# Shaping a minibinder against a Bacillales competence protein

The target was a competence protein from Bacillales, possibly a single domain of it. Its site consisted mainly of strands and loops, with a helix contributing one tyrosine.

Target sequence: MKAAYLISFDTLLITPTQHEGQLVSQIIDKNFETVVLRKPIYLIRKTCLTLGMSYEMARKNAKSFFTNQHKLPIVIAHHYGMPCIFFPTLSPSSPHNSWVGLHAVKRIDPIGEGCILTLITNQRITLDVSYTTMLKQYANATLLYRHFKKEQQLLVHESLF

Starting 68-residue binder: DDWYSKETVIRILRSYLRRTTSPSVAEALRQAIRITRESKSDEPDVFSVPAVNENGNDMRINVELPPQ

This is the structural model for those sequences.
């Protein structure tokens, strides 16, 4: 199956831009910047499907760990036993929603009513999302990561018995 | 899946072309428009055009086209 871009641990940030009423994905990758003429949510869905789990299934799995959350972090894929987790900054249905790789976050700082996201590449991205919201989204993604690692550790332990 | 039609892809690329200040990005966008117009594949197709943005960083413009 041909794909313009598949999300991976090289993917740091996916932001929407609007052109002629249509959403386009701006992507910061570890190695380059890239633009895909598709909506961010379709990149998420396509990557999930290509790697063996529909986005809807990934969302259902995440939902089991959180109460009344609409802005759920998700496991996009598993690369060499490591969960590749992305979290939304807003509702996934929002045309303003960005997707942030958990692995990509170096720090988050407040600025005015928004925040600055510092990526592991030291790039600094100003987001029109409050610091409090971003901390909550980051914390939820971290909790999802810890749940996966706890389950993985239990499975290895059980296989020794 | 919601493919963007060829006409929509060309409109998006022209919108980008109006906004860019990088000659390399502008040429990549013109090339992407030409490829989109000339596509004759009866299956979904994907292409990528490299460029250098205004900050001197490598970038790629990626287009997914519906089947003819």
């Amino acid at each position: 199956m041909k794909a313009a871009y598949l999300i991976s641990f090289d993917t740091l940030l996916i932001t929407p831009t609007q052109h002629e009423g249509q959403l386009v994905s701006q992507i910061i990758d570890k190695n380059f910047e890239t633009v895909v003429l598709r909506k961010p949510i379709y990149l998420i869905r396509k990557t999930c499907l290509t790697l063996g789990m529909s986005y809807e299934m990934a969302r259902k799995n995440a939902k089991s760990f959180f109460t009344n959350q609409h802005k759920l972090p998700i496991v996009i894929a598993h690369h060499y036993g490591m969960p590749c987790i992305f979290f939304p900054t807003l509702s996934p249905s929002s045309p303003h929603n960005s997707w942030v790789g958990l692995h990509a976050v170096k720090r988050i700082d407040p600025i005015g009513e928004g925040c600055i996201l510092t990526l592991i590449t030291n790039q600094r991205i100003t987001l029109d999302v409050s610091y409090t919201t971003m901390l909550k989204q980051y914390a939820n993604a971290t909790l999802l990561y810890r749940h996966f690692k706890k389950e993985q550790q239990l499975l290895v332990h059980e296989s020794l018995f | 899946d919601d493919w963007y039609s060829k006409e929509t892809v060309i409109r998006i690329l022209r919108s980008y072309l109006r906004r860019t200040t990088s000659p390399s990005v502008a040429e990549a966008l013109r090339q992407a428009i030409r490829i989109t117009r000339e596509s004759k594949s009866d299956e979904p197709d994907v292409f990528s055009v490299p460029a250098v943005n205004e900050n001197g960083n490598d970038m790629r413009i990626n287009v997914e086209l519906p089947p003819q």

Every structure and change in binding here was computed, not measured. Each trial was compared with the parent sequence, the best design up to that point. Replaced residues are always the binder's, and the residues they touch are the target's.

## The binder's second strand

Trial 1 made Ile61Val+Glu64Tyr. Ile61 grazed Val35 and Leu37, while Glu64 formed a salt bridge with Arg38 and a hydrogen bond to Ala4's backbone. Binding was predicted to be severely impaired. Tyr64 lay against Ala4, Val36, Arg38 and Tyr42 but made neither polar link, and Val61 no longer reached Leu37. Losing the charge pair may have outweighed the added packing.

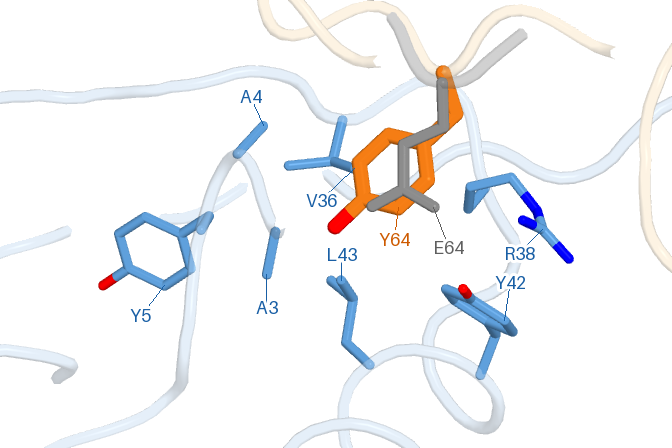
Glu64Tyr near target Ala4, Arg38 and Tyr42, with the old side chain gray, the new one orange and target residues blue. These views use one predicted model apiece and draw its polar contacts as dashes; the text follows the consensus of the predictions, so the two can differ.

In trial 2, Asp1Phe+Asn62Ile, the outgoing Asp1 brushed Arg38 and Tyr42. Asn62 touched Ala4 and Val36, hydrogen-bonded to Thr34, and paired its backbone with Val35 and Leu37. This was predicted to improve binding, and it became the parent sequence. Ile62 kept the backbone pairing and packed against Tyr5, Thr34 and Val36, whereas Phe1 found no lasting partner. Isoleucine probably suited this largely nonpolar patch, and its branched side chain generally favors strands.

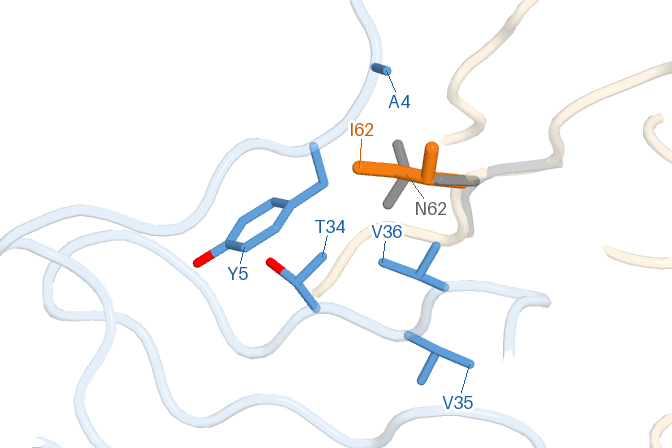
Asn62Ile beside target Tyr5, Thr34 and Val36.

Trial 3 tested Ile62Asp+Glu64Asp, replacing that isoleucine and a glutamate now bridging to Arg38 and Lys46. The pair was predicted to impair binding badly, and the binder could not be placed reliably. Burying a charge against Val36 was a plausible cause.

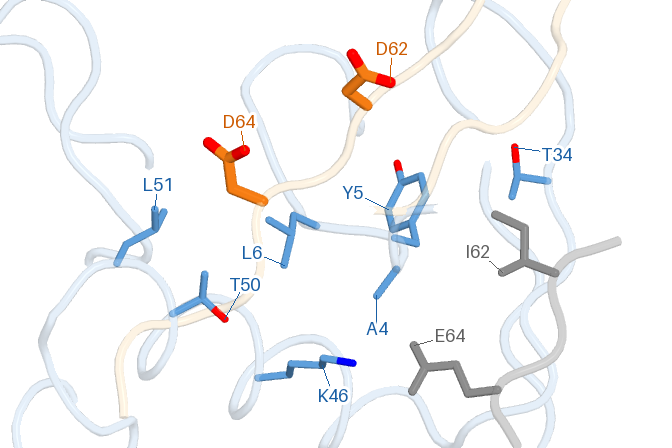
Ile62Asp+Glu64Asp overlaid on the parent's pose, near target Tyr5, Thr34 and Lys46.

Trial 4, Ile62Phe+Glu64Met, changed the same packing residue and salt-bridge partner. Predicted binding fell sharply, with no dependable docked structure. The ring may have been too bulky, and methionine could not pair with Arg38's charge.

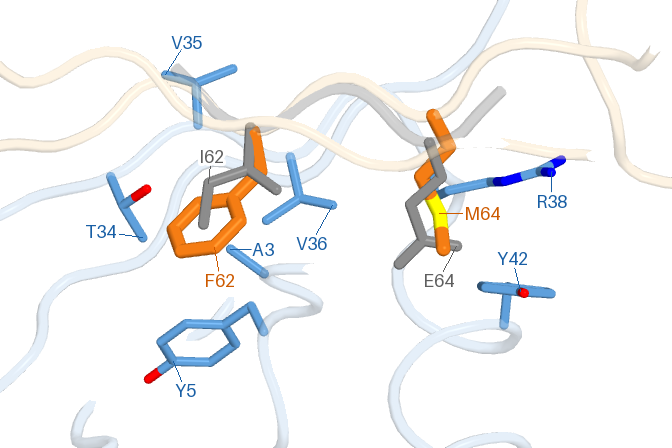
Ile62Phe+Glu64Met near target Tyr5, Val36 and Arg38.

## The first helix and neighboring contacts

Trial 5 introduced Ile12Lys+Tyr16His. Ile12 sat among His19, Gln22 and Leu37, and Tyr16 rested on His19 and Val35. The variant was predicted to impair binding greatly, and its position on the target was uncertain. Lysine may have been costly to bury beside Leu37, though the histidine could have contributed.

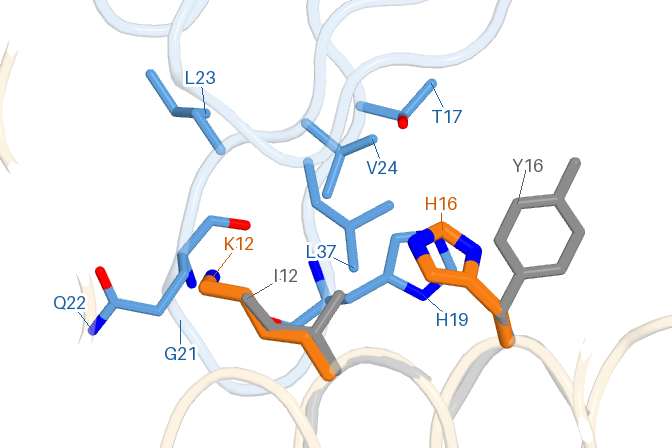
Ile12Lys+Tyr16His overlaid on the parent's pose, near target His19, Gln22 and Leu37.

For trial 6, Thr36Ser+Met59Phe, the threonine had no regular target contact and the methionine lay on Glu33 and Val35. Predicted binding hardly changed, so the parent sequence stayed. Ser36 remained clear of the target. Phe59 added Thr34, but binder Arg60 and Ile62 lost packing on that residue, perhaps canceling any gain.

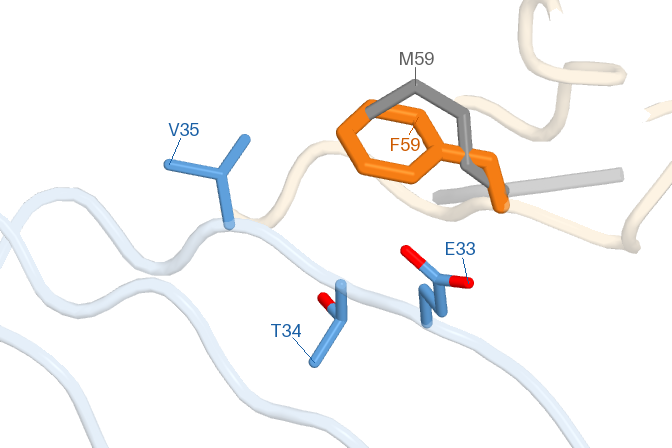
Met59Phe over target Glu33, Thr34 and Val35.

Trial 7 combined Asp2Ser+Ile12Tyr. Asp2 touched Tyr42 and bonded through its backbone to Arg38, while Ile12 packed on His19, Gln22 and Leu37. A large impairment of binding was predicted. Ser2 kept the bond but lost Tyr42. Tyr12 exchanged Gln22 for Val24, and binder Ser15 came away from His19, suggesting that the ring disturbed the helix's seating.

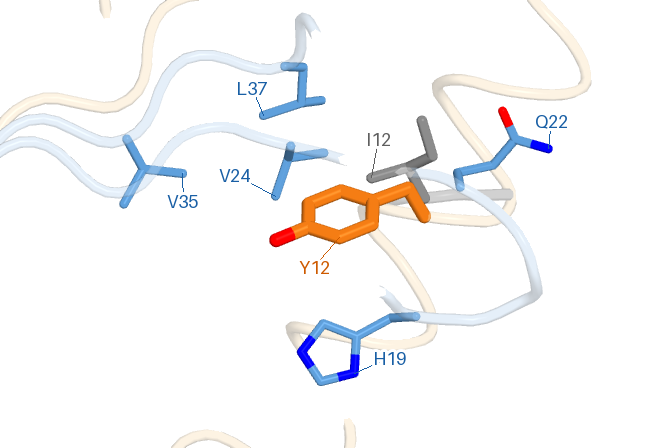
Ile12Tyr among target His19, Gln22, Val24 and Leu37.

Trial 8 was Tyr4Gly+Tyr16Phe. Tyr4 packed against Gln22 and Leu37 and hydrogen-bonded to Leu23's backbone; Tyr16 touched His19 and Val35. These replacements were predicted to impair binding. Phe16 retained its partners while Gly4 held none, making the missing Tyr4 side chain the likelier cause.

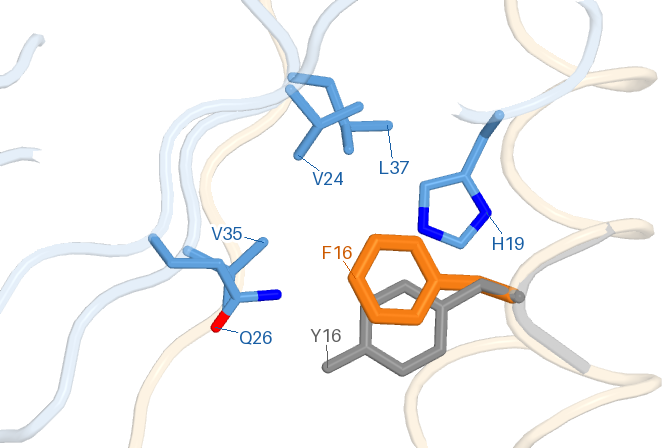
Tyr16Phe beside target His19 and Val35.

Trial 9, Ile12Glu+Val46Phe, altered the isoleucine against His19, Gln22 and Leu37 and a first-strand valine resting on Lys2, Ala3 and Ala4. Binding was predicted to suffer heavily, and no convincing complex emerged. Either a buried carboxylate or an oversized ring could have been responsible.

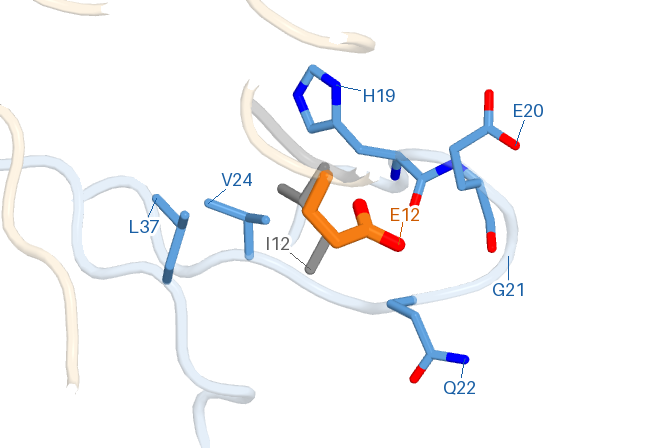
Ile12Glu overlaid on the parent's pose, near target His19, Glu20 and Leu37.

## The N-terminal loop, helix and strands

Trial 10 paired Trp3Phe+Met59Phe. Trp3 only skimmed Arg38, and Met59 lay over Glu33 and Val35. The prediction showed essentially unchanged binding. Phe3 settled on Arg38, and Phe59 again gained Thr34 as its neighbors lost packing there. The extra contacts apparently brought no net benefit.

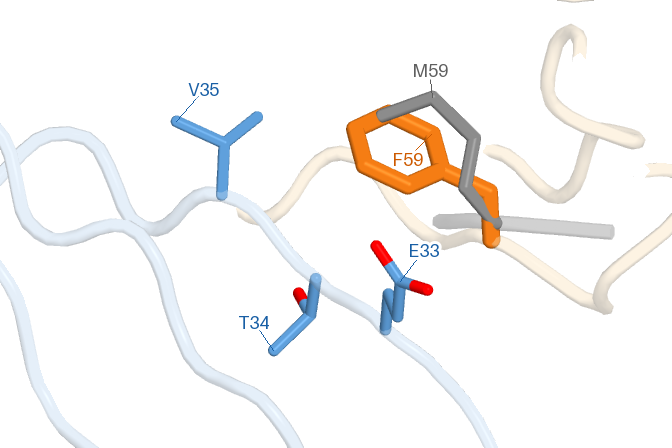
Met59Phe alongside target Glu33, Thr34 and Val35.

Trial 11 made Tyr4Ala+Arg19Glu. Tyr4 engaged Gln22, Leu23 and Leu37, while binder Arg19 hydrogen-bonded to target His19 and the backbone of Gln18. This combination was predicted to impair binding. Ala4 on the binder lost steady contact, and Glu19 scarcely reached the histidine. As with glycine, a small residue probably could not replace the tyrosine's ring and hydroxyl.

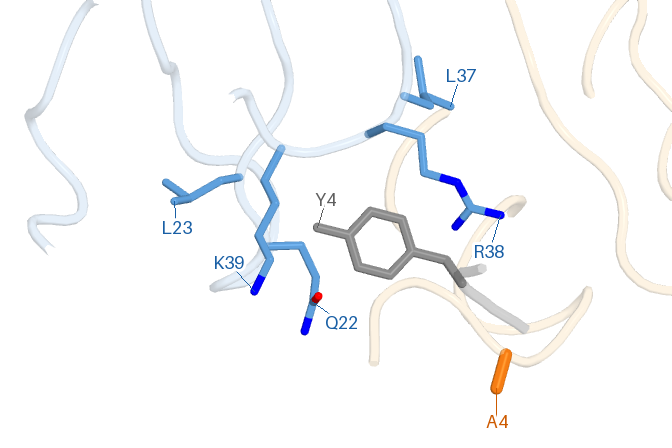
Tyr4Ala near target Gln22, Leu23 and Leu37.

Trial 12, Arg11Asn+Arg19Gln, replaced one arginine lying on Glu20 and another bonded to Gln18 and His19. Predicted binding stayed about level. Asn11 only grazed Glu20, and Gln19 only grazed His19. The arginines therefore seemed dispensable, which pointed further toward Tyr4 in the previous trial.

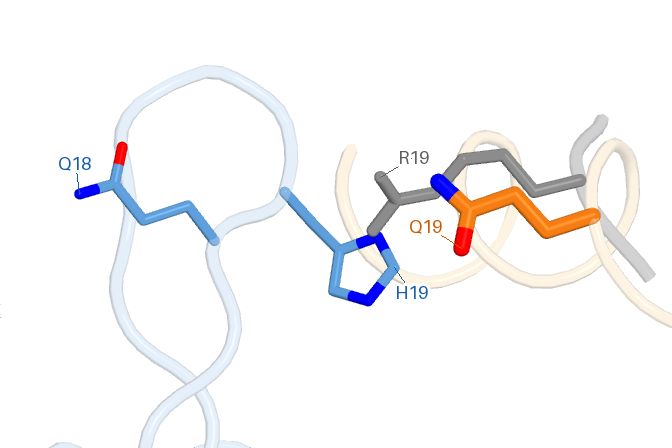
Arg19Gln next to target Gln18 and His19.

In trial 13, Ile12Met+Met59Gln, the old residues contacted His19, Gln22 and Leu37 from the helix, and Glu33 and Val35 from the strand. The result was a steep drop in predicted binding. Met12 kept its partners and added Glu20 and Val24, while Gln59 traded Glu33 for Thr34, and binder Asn53 lost its bond to Glu33. The contacts did not clearly explain so large a drop, though a flexible side chain at 12 or a polar one at 59 might have fitted poorly.

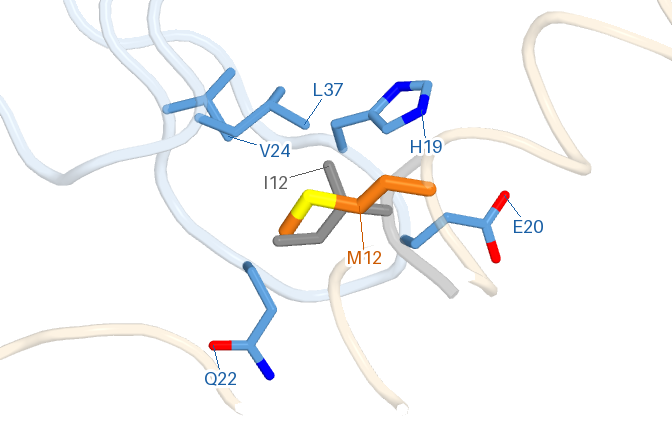
Ile12Met among target His19, Glu20, Gln22, Val24 and Leu37.

Trial 14 tried Val46Trp+Arg60Ser. Val46 covered Lys2, Ala3 and Ala4, and Arg60 packed on and bonded to Thr34 while pairing its backbone with Glu33 and Val35. It was predicted to impair binding substantially. Trp46 kept only Ala4, and Ser60 preserved the hydrogen bonds without the packing. Excess bulk at 46 or lost cover at 60 could each account for this.

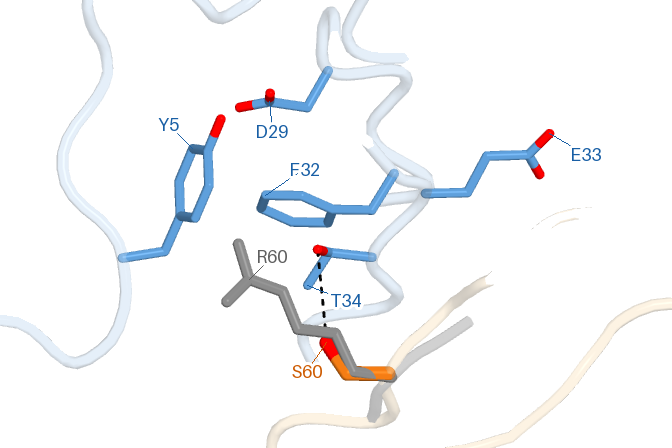
Arg60Ser near target Phe32, Glu33 and Thr34.

## Around the target's Glu33 and Arg38

Trial 15 swapped acids with Asp58Glu+Glu64Asp. Asp58 leaned on Phe32, and Glu64 paired with Arg38 and Lys46. Little change in binding was predicted. Glu58 stayed on Phe32, and Asp64 kept only the Arg38 bridge, suggesting that Lys46 mattered less. This also implicated Asp62 in trial 3.

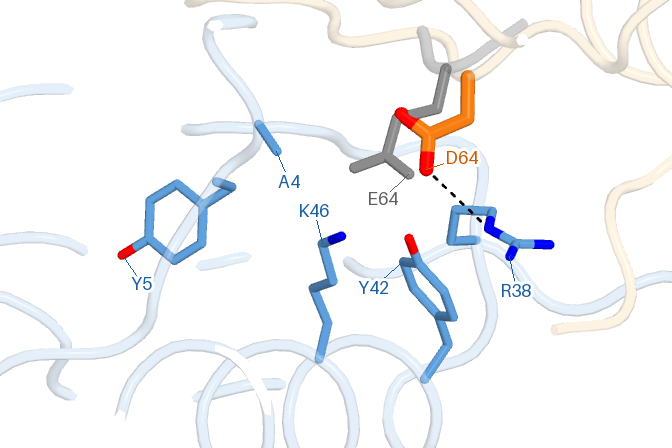
Glu64Asp near target Arg38, Tyr42 and Lys46.

Trial 16 made Phe1Asp+Trp3Met, where Phe1 had no stable partner and Trp3 just reached Arg38. The pair was predicted to improve binding and was carried forward as the parent sequence. Met3 packed on Arg38, the restored Asp1 brushed Arg38 and Tyr42, and binder Glu64 gained packing and a hydrogen bond with Tyr42. A flexible side chain and a nearby negative charge may both have suited the arginine, but neither was tested alone.

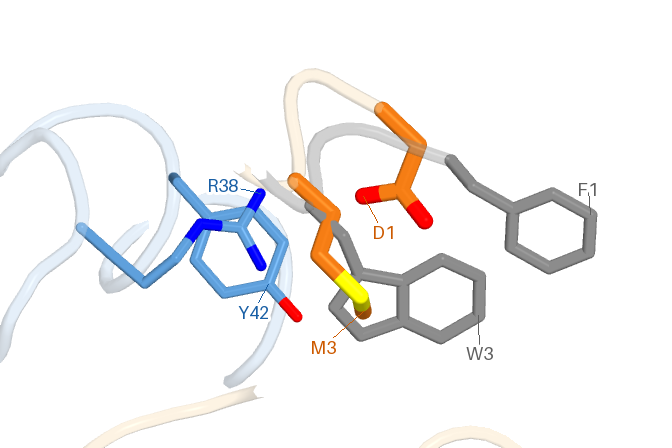
Phe1Asp+Trp3Met beside target Arg38 and Tyr42.

Trial 17 brought Asn57Arg+Met59Phe. Asn57 lightly touched Glu33, and Met59 covered Glu33 and Val35. Binding was predicted to remain much the same. Arg57 formed a salt bridge with Glu33 and reached Gln123, while Phe59 again added Thr34. The new bridge may have been too exposed to water to help.

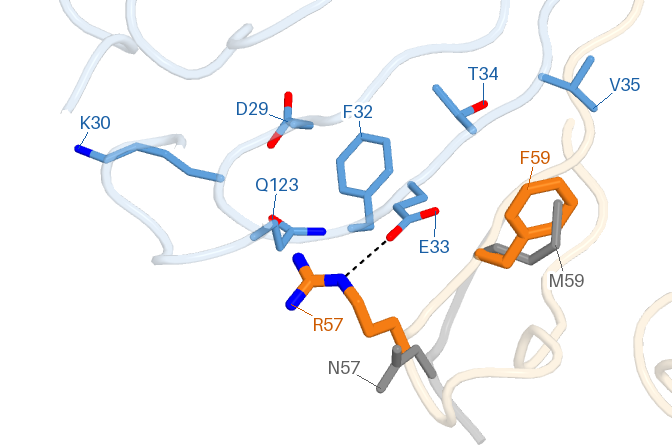
Asn57Arg+Met59Phe near target Glu33, Thr34, Val35 and Gln123.

Trial 18 was Asp2Ser+Tyr16Ala. Asp2's backbone bonded to Arg38, and Tyr16 packed on His19, Val24 and Val35 and hydrogen-bonded to Gln26. No appreciable change in binding was predicted. Ser2 kept its bond, but Ala16 made only a backbone bond to His19. The tyrosine apparently contributed less than its contacts implied, shifting suspicion in trials 5 and 7 toward position 12.

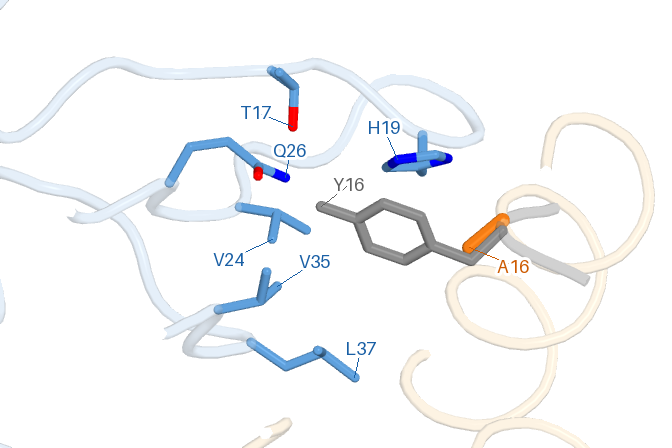
Tyr16Ala near target His19, Val24, Gln26 and Val35.

Trial 19, Asp2Asn+Met59His, replaced the aspartate bonded to Arg38 and the methionine on Glu33 and Val35. It was predicted to impair binding markedly. Asn2 retained the backbone bond, whereas His59 bonded to Glu33's backbone and touched Thr34 but left Val35. Since position 2 had accepted serine, the polar residue at 59 was the likelier cause, echoing glutamine there.

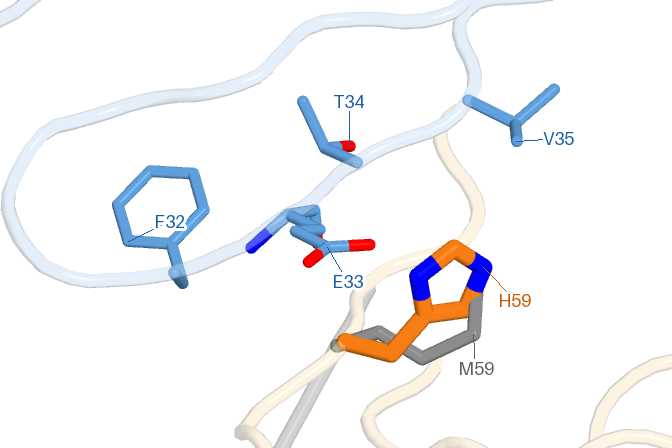
Met59His near target Glu33, Thr34 and Val35.

## What the target wanted

The best design came from trial 16 and differed from the start by Trp3Met+Asn62Ile. It was predicted to bind far better, with a confidently modeled interface.

Final sequence: DDMYSKETVIRILRSYLRRTTSPSVAEALRQAIRITRESKSDEPDVFSVPAVNENGNDMRIIVELPPQ

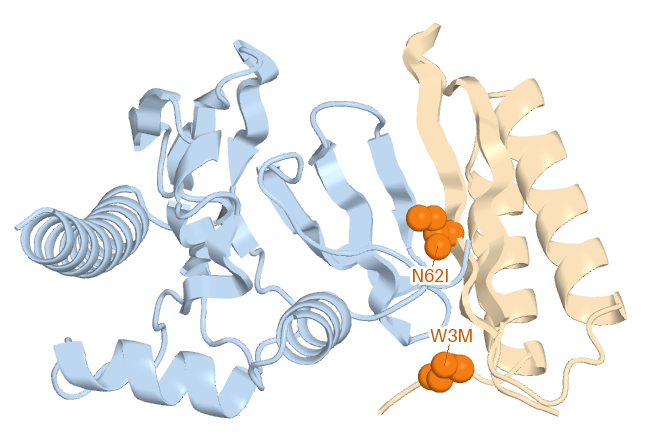
The final complex, with the target pale blue, the binder pale orange and side chains differing from the start as orange spheres.

The predictions favored a binder strand paired with the target's Glu33, Val35 and Leu37 backbone, carrying isoleucine at 62 against Tyr5 and Val36. On that strand they favored a nonpolar methionine or phenylalanine at 59 and an acid at 64 facing Arg38. Elsewhere, they favored Ile12 against His19, Gln22 and Leu37, Tyr4 linking to Leu23's backbone, and Asp1 with Met3 near Arg38. Binder positions 11, 16, 19, 57 and 58 accepted at least one alternative.

Because replacements came in pairs, the warnings rest on inference. The predictions argued against charge or aromatic bulk at binder positions 12 and 62, small residues at 4, polar residues at 59, large rings at 46 and losing the acid at 64. Even methionine at 12 and serine at 60 appeared only in poorly faring variants.